Mutating a nanobody against a SnoaL-like polyketide cyclase

A methionine, flanked by a phenylalanine and a glycine, sits in a loop of the target, a SnoaL-like polyketide cyclase from an unclassified Chloroflexota bacterium. The binder is a nanobody. Every structure and effect described here is a computed prediction, not a measurement.

Target sequence, possibly one domain of the protein: MSGEENKALVRRYLDAISGKPKPTSILDQFLSDEILKRHIAETEFGFPNYEIIAEEMLADGDKVMVKVLIRGVHRGNFMGIPATGKQIEALGALIYTITNGKISDHWMLADSMTMMQQLGVIPVQEA

Starting nanobody: EVQLVESGGGVVQPGGSLRLSCVASRITVRLSIIAWYRQTPGNQRDWLATILPFDVTHYADSVKGRFTVSRDNAKNTVYLQMNSLRPEDTALYYCRDELSSYWGQGTLVTVSS

Co-folded model of the target and the binder:
């Protein structure tokens, strides 16, 4: 499977969920990764219809790395933080592993310090 | 890998106190979000308390005023001080690193006369 085909799969997946409800019926079309499905459900509960926007994609072999922008409004409990009503906008990175036409594994890292500052739960540092 | 090890559970009478410990490795508790949960047989894990950077804390209504979460950065440890314990506090208690989603193994608390 070419790197371009793998990037196209990831693009379709992100377009299907970004800024929209993320029901299991949609996630199952793209994901076999059960840990990722649960993470999405937890994040969706905290930030209904959150956006995950691909800013850059690289592919090598069965892997696709994506630089993402995450946006949402904090309306539910997330990571033990009660809803604040505040908006987040933070960068993150994911590596997706593609197996049999589905995302079967992931690695991810998000800018959690920026998110916590935007939620108003830790101090903001001025440059 | 992140590791979290709970301890301090035991048997205590109603009205008693216990302090649970959650010792972390491969993360720095000062910079992380650590939460305590409990679970009774056949039920989902219930969130109890969270400690964030700068000692910001949040509590579930069921434990507010009785439980206190704190940390010791030098020992890389988070504590749950449980006072005025009730039989309904009997459960398996877990800590979780919310940023990595790793759980500890749990420590059992039994409140009975």
């Amino acid at each position: 499977m070419s790197g371009e085909e793998n990037k196209a799969l990831v693009r379709r997946y992100l377009d299907a969920i970004s800024g929209k409800p993320k029901p299991t019926s949609i996630l199952d079309q793209f994901l076999s990764d059960e840990i990722l499905k649960r993470h999405i459900a937890e994040t969706e509960f905290g930030f209904p219809n959150y956006e995950i926007i691909a800013e850059e994609m690289l592919a090598d072999g069965d892997k696709v790395m994506v630089k993402v922008l995450i946006r949402g409004v904090h309306r539910g409990n997330f990571m033990g933080i009660p809803a604040t009503g505040k908006q987040i906008e933070a960068l993150g990175a994911l590596i997706y592993t593609i197996t049999n036409g589905k995302i079967s594994d992931h690695w991810m890292l998000a800018d959690s310090m920026t998110m916590m500052q935007q939620l108003g739960v830790i101090p903001v540092q001025e440059a | 890998e992140v590791q979290l090890v709970e301890s301090g559970g035991g048997v205590v009478q109603p009205g008693g106190s216990l302090r649970l410990s959650c010792v972390a490795s491969r993360i720095t508790v000062r910079l992380s979000i650590i939460a305590w949960y409990r679970q009774t047989p056949g039920n989902q894990r219930d969130w109890l308390a969270t400690i964030l950077p700068f000692d910001v804390t949040h509590y579930a209504d069921s434990v507010k005023g009785r439980f206190t979460v704190s940390r010791d950065n030098a020992k890389n440890t988070v504590y749950l001080q449980m006072n005025s314990l009730r039989p309904e506090d009997t459960a398996l208690y877990y800590c979780r690193d919310e940023l990595s989603s790793y759980w500890g193994q749990g420590t059992l608390v039994t409140v009975s006369s």

Numbering runs sequentially along each chain, not by an antibody scheme, which makes that methionine M79. Mutations are always in the nanobody, and each step is made on the incumbent, the best design so far. The first incumbent is the starting design, which has no reliable placement on the target.

Step 1 is I33P+L52S+P53L+E98R, spanning the binding loops CDR1, CDR2 and CDR3. None of the old residues has an assignable contact. Predicted binding to the target gets worse. The variant also lacks a dependable pose, so contacts cannot explain the drop, and the starting design stays.

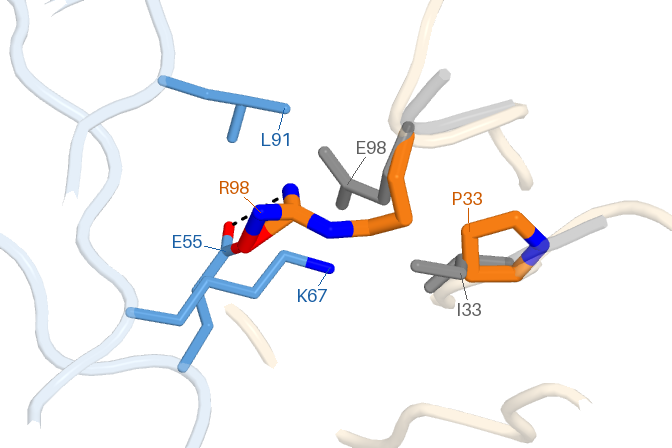
E98R and I33P near target E55, K67 and L91, with the old binder laid onto the new pose; old side chains are gray, new ones orange and target residues blue. These views use one predicted model apiece and draw its polar contacts as dashes; the description keeps to bonds found in a majority of the models.

Step 2 is L52T alone, replacing a CDR2 leucine that has no established partner. The modelled complex seems more loosely bound. Its placement remains uncertain, though the result hints that leucine serves better here than a smaller, more polar side chain. The mutation is dropped.

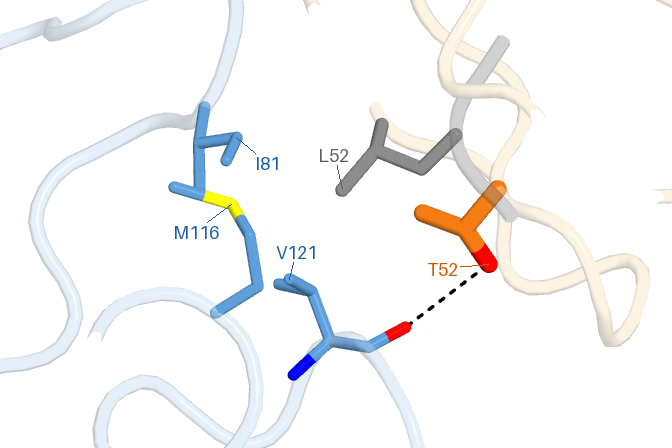
L52T with target I81, M116 and V121.

Step 3 is I33L+P53A+F54K+R96F, again at positions without defined contacts. With these applied, binding is predicted to be reduced. CDR2 loses an aromatic ring and CDR3 a positive charge, but no trustworthy pose shows which change matters. The incumbent is unchanged.

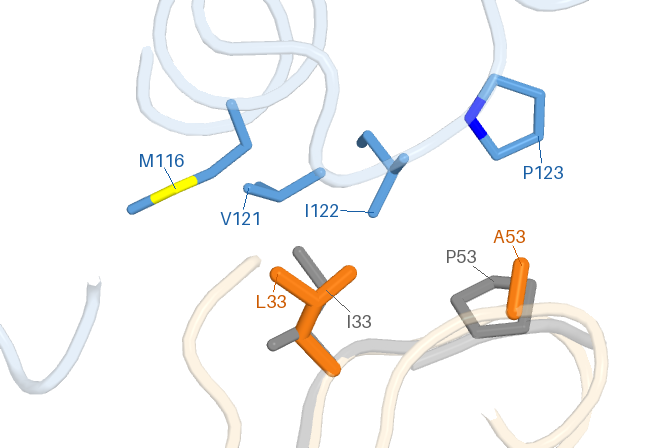
I33L and P53A near target M116, V121, I122 and P123, with the old binder laid onto the new pose.

Step 4 is V56I+H58A in CDR2 with S100H+S101Y in CDR3, where the old residues likewise have no known partners. Predicted binding stays about where it was. The nanobody still finds no settled position, so this says little about what these sites tolerate. Nothing is carried forward.

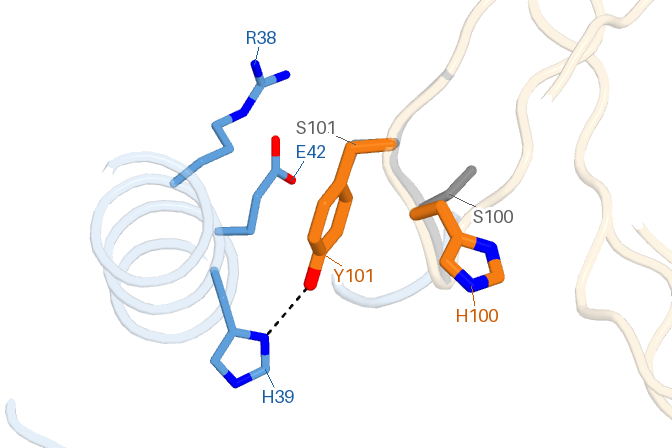
S101Y and S100H near target R38, H39 and E42, with the old binder laid onto the new pose.

Step 5 is R30E+L31N+I33V in CDR1 with S101R in CDR3, all replacing residues whose contacts are undefined. The modelled complex seems more tightly bound, and a credible pose appears. V33 rests against target M116, and R101 lies along target H39 and hydrogen bonds to it. E30 and N31 make no consistent contact. A compact hydrophobic residue suits a methionine neighbor, and arginine reaches much farther than serine, but no single mutation can take the credit. All four enter the new incumbent.

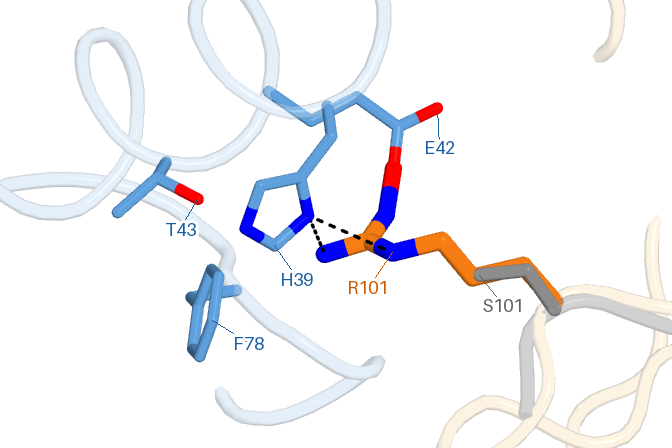
S101R with target H39, E42, T43 and F78.

Step 6 is P53F, at a CDR2 proline that touches target M116. Binding is expected to be reduced, and the pose becomes unreliable. Phenylalanine is hydrophobic enough for a methionine partner, so the likelier trouble is its bulk or the loss of proline's restraint on the backbone. P53 stays.

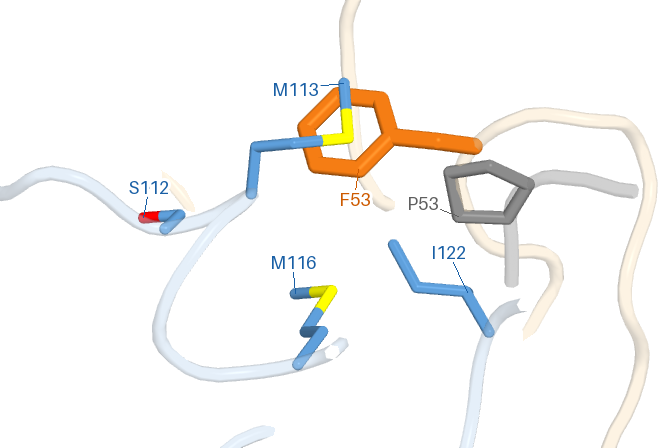
P53F with target S112, M113, M116 and I122.

Step 7 is V33S+L52I+F54Q+R101G. On the target, V33 touches M116, L52 lies against I81 and V121, F54 covers I122 and P123, and R101 hydrogen bonds to H39. Predicted binding gets worse, and no firm placement survives. Serine and glutamine put polar groups at greasy contacts, isoleucine changes the branching, and glycine removes a side chain altogether. Any of these could contribute, and the set is discarded.

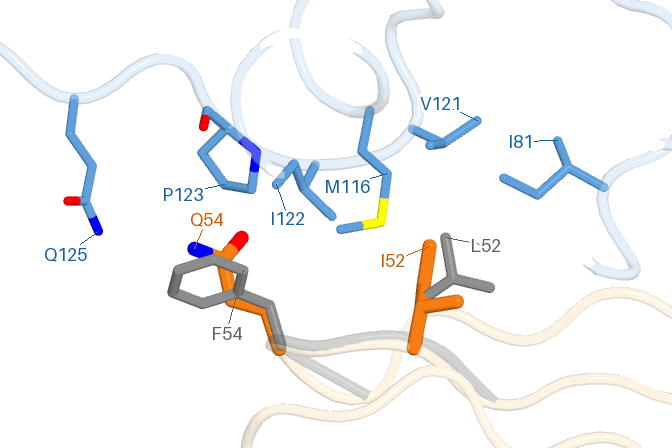
L52I and F54Q near target I81, M116, V121, I122, P123 and Q125, with the variant laid onto the earlier pose.

Step 8 is V33I+L52K+F54H+R96W. The first three positions meet the same hydrophobic target residues as before, while R96 in CDR3 forms a salt bridge with target E42. The modelled complex seems much more loosely bound, with no dependable pose. A charge in the nonpolar patch and the loss of the salt bridge are both plausible causes, but this step cannot separate them. The incumbent holds.

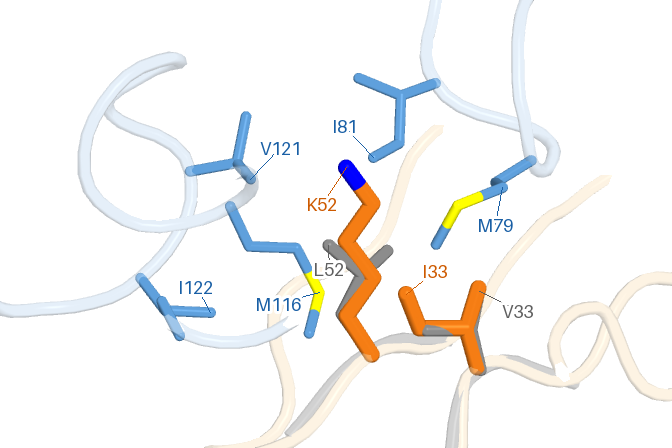
L52K and V33I near target M79, I81, M116, V121 and I122, with the variant laid onto the earlier pose.

Step 9 is L52P, changing only the leucine that lies against target I81 and V121. Binding is predicted to be sharply reduced, and the nanobody loses its defined position. Proline probably cannot reach as far into the patch and, next to P53, may distort the loop. It is not kept.

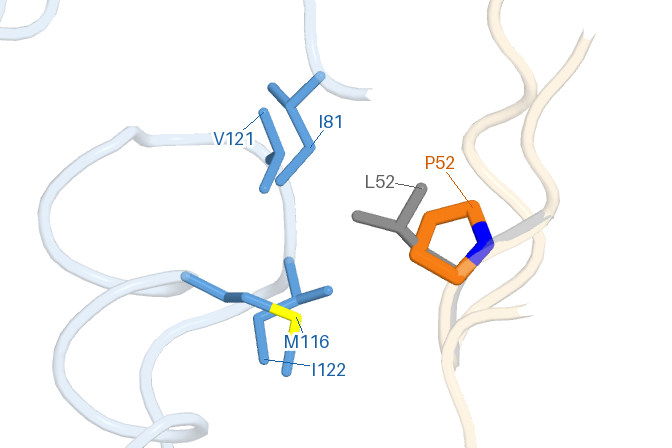
L52P near target I81, M116, V121 and I122, with the variant laid onto the earlier pose.

Step 10 is F54R, at the ring that covers target I122 and P123. Predicted binding gets much worse, and no new contacts can be trusted. These partners offer a nonpolar surface that suits a flat ring and presumably does little to compensate a charge. F54 stays.

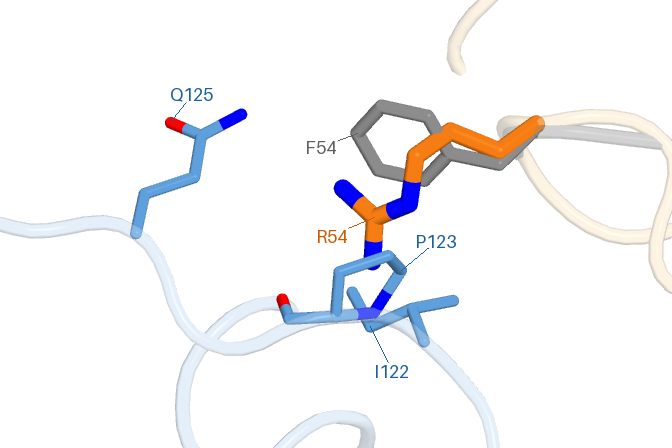
F54R near target I122, P123 and Q125, with the variant laid onto the earlier pose.

Step 11 is L52R, returning to the contact with target I81 and V121. The modelled complex seems far more loosely bound, and its pose is uncertain. Arginine has ample reach but brings a charge among aliphatic side chains. Together with the threonine and proline results, this suggests that the position needs both leucine's size and its hydrophobicity. L52 is retained.

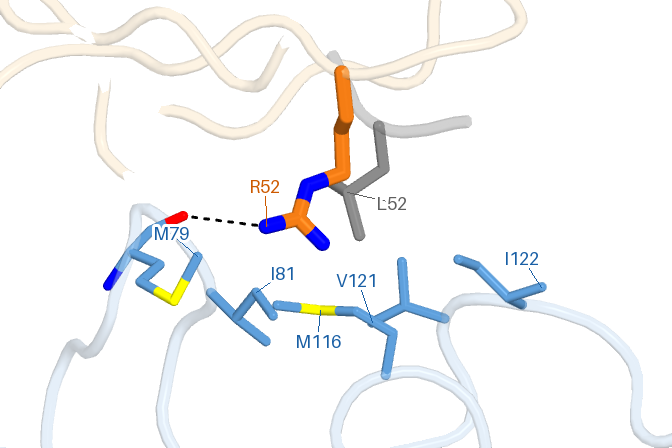
L52R with target M79, I81, M116, V121 and I122.

Step 12 is H58Y, at a CDR2 histidine that rests on target P82. Binding is predicted to be enhanced. Y58 keeps that contact and also reaches target V121. Nearby, L52 adds target M116 and I122, and F54 adds target Q125. The larger ring probably fills out the edge of the hydrophobic patch and helps seat the whole loop. This variant becomes the incumbent.

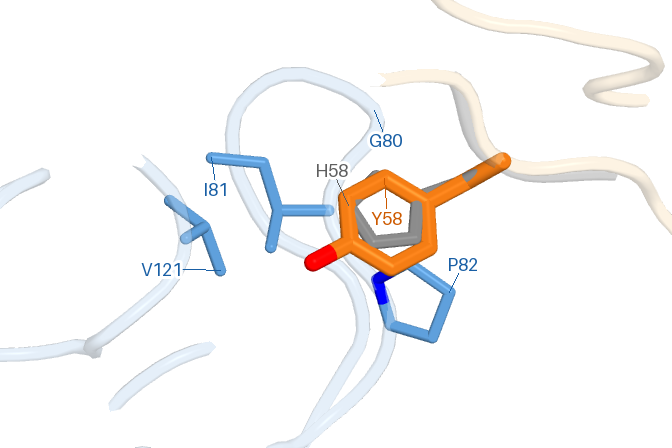
H58Y with target G80, I81, P82 and V121.

Step 13 is P53W, at the proline still touching target M116. Predicted binding gets much worse, and the pose is no longer credible. As with phenylalanine, a large ring may find no room here, or the loop may depend on proline for its shape. The incumbent stands.

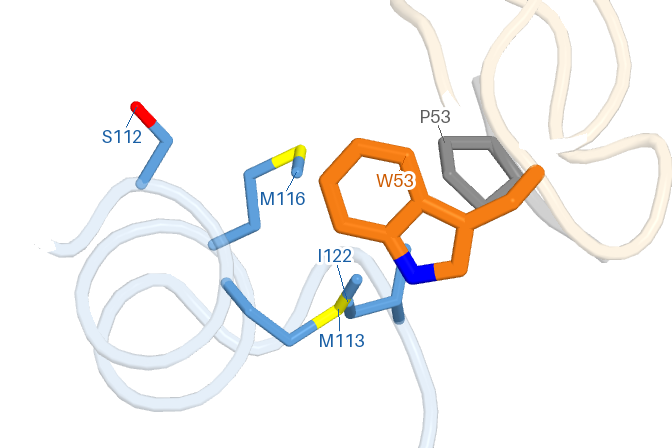
P53W near target S112, M113, M116 and I122, with the variant laid onto the earlier pose.

Step 14 is E98Y, at a CDR3 glutamate that lies against target M79. The modelled complex seems much more tightly bound. Y98 nestles against target H39, F78 and M79 and hydrogen bonds to target T43. The pose shifts as well: N31 meets target M113, V33 gains target M79, and P53 leaves target M116. The nanobody's T50 loses contact with target G80 and moves its hydrogen bond from that residue's backbone to the backbone of M79. Tyrosine likely succeeds by replacing a charge with a ring that suits methionine and aromatic neighbors, while still offering a polar tip. Y98 joins the incumbent.

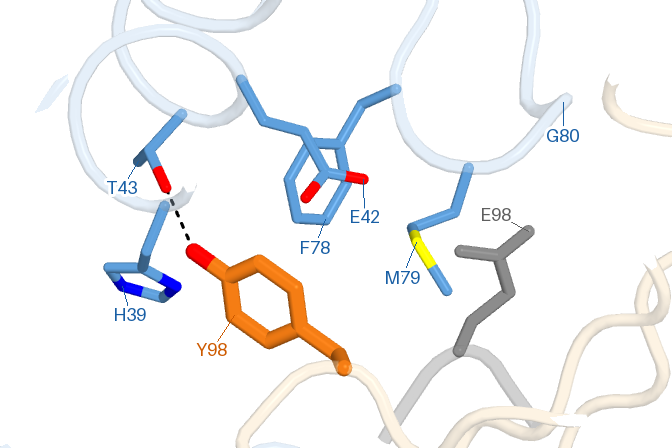
E98Y with target H39, E42, T43, F78, M79 and G80.

Step 15 is P53L, with the proline now set against target M113 and I122. Binding is expected to be greatly reduced, and the placement becomes doubtful. Even an aliphatic replacement fares badly, which suggests that proline's compact shape or rigid backbone matters more than added hydrophobic surface. The mutation is dropped.

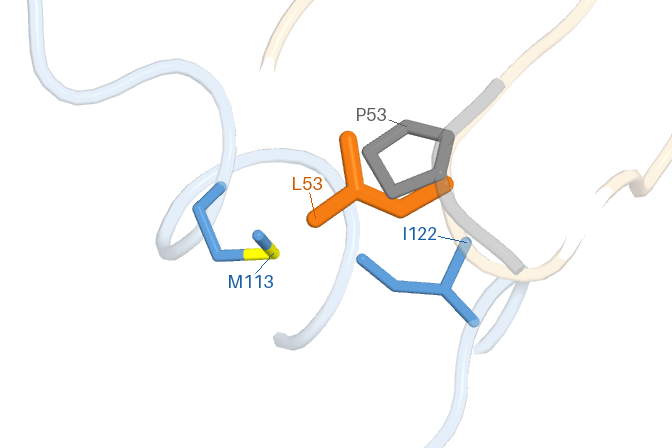
P53L near target M113 and I122, with the variant laid onto the earlier pose.

Step 16 is V33I, at the CDR1 valine touching target M79 and M116. Predicted binding stays about where it was. I33 keeps both partners, and P53 regains target M116. The extra carbon appears to fit without adding much. This hints that the other mutations caused the loss in step 8, although the background differs. V33 stays.

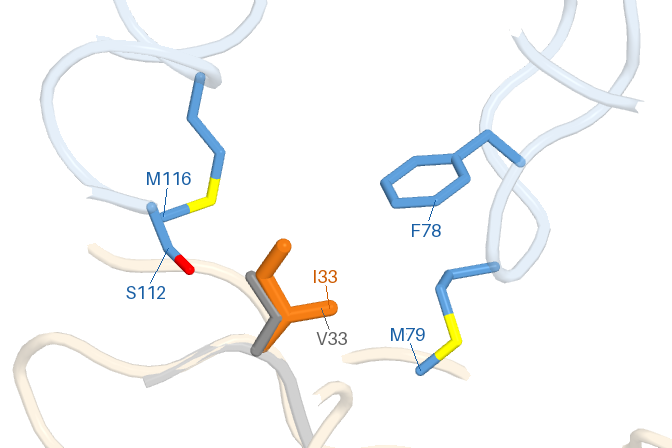
V33I with target F78, M79, S112 and M116.

The best design is the incumbent from step 14, carrying R30E+L31N+I33V+H58Y+E98Y+S101R. It has a confidently modelled interface and is predicted to bind far better than the start.

Final nanobody: EVQLVESGGGVVQPGGSLRLSCVASRITVENSVIAWYRQTPGNQRDWLATILPFDVTYYADSVKGRFTVSRDNAKNTVYLQMNSLRPEDTALYYCRDYLSRYWGQGTLVTVSS

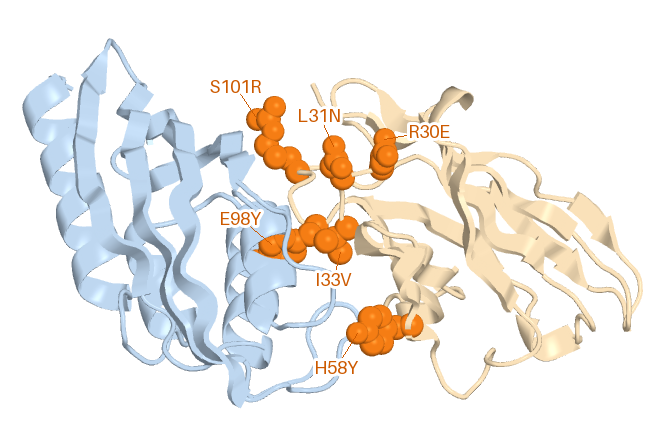
The whole final complex, with the target pale blue, the binder pale orange and side chains that differ from the start as orange spheres.

The predictions favor a binder that covers the hydrophobic surface formed by the target's F78 to P82 loop, helical M113 and M116, and V121 to P123. On the nanobody, that means leucine at 52, proline at 53, a nonpolar ring at 54 and valine or isoleucine at 33. Tyrosines at 58 and 98 are the individually demonstrated gains. In the final model, Y58 lies over target G80, I81 and P82, while Y98 joins the loop to target H39 and T43. Framework W47 covers target M79 and G80, V56 touches target I122, and L99 and Y102 meet target M108 to A110 and I35, respectively, though no step tests these alone.

Positive charge appears to belong where the target offers an acid. R96 pairs with target E42, and R101 ends up paired with target D105 while hydrogen bonding to the backbone of target H106, although neither arginine's contribution is isolated. The predictions argue against charge at 52 or 54, a shortened side chain at 52, a larger residue in place of P53, and glutamate at 98 beside the target's M79.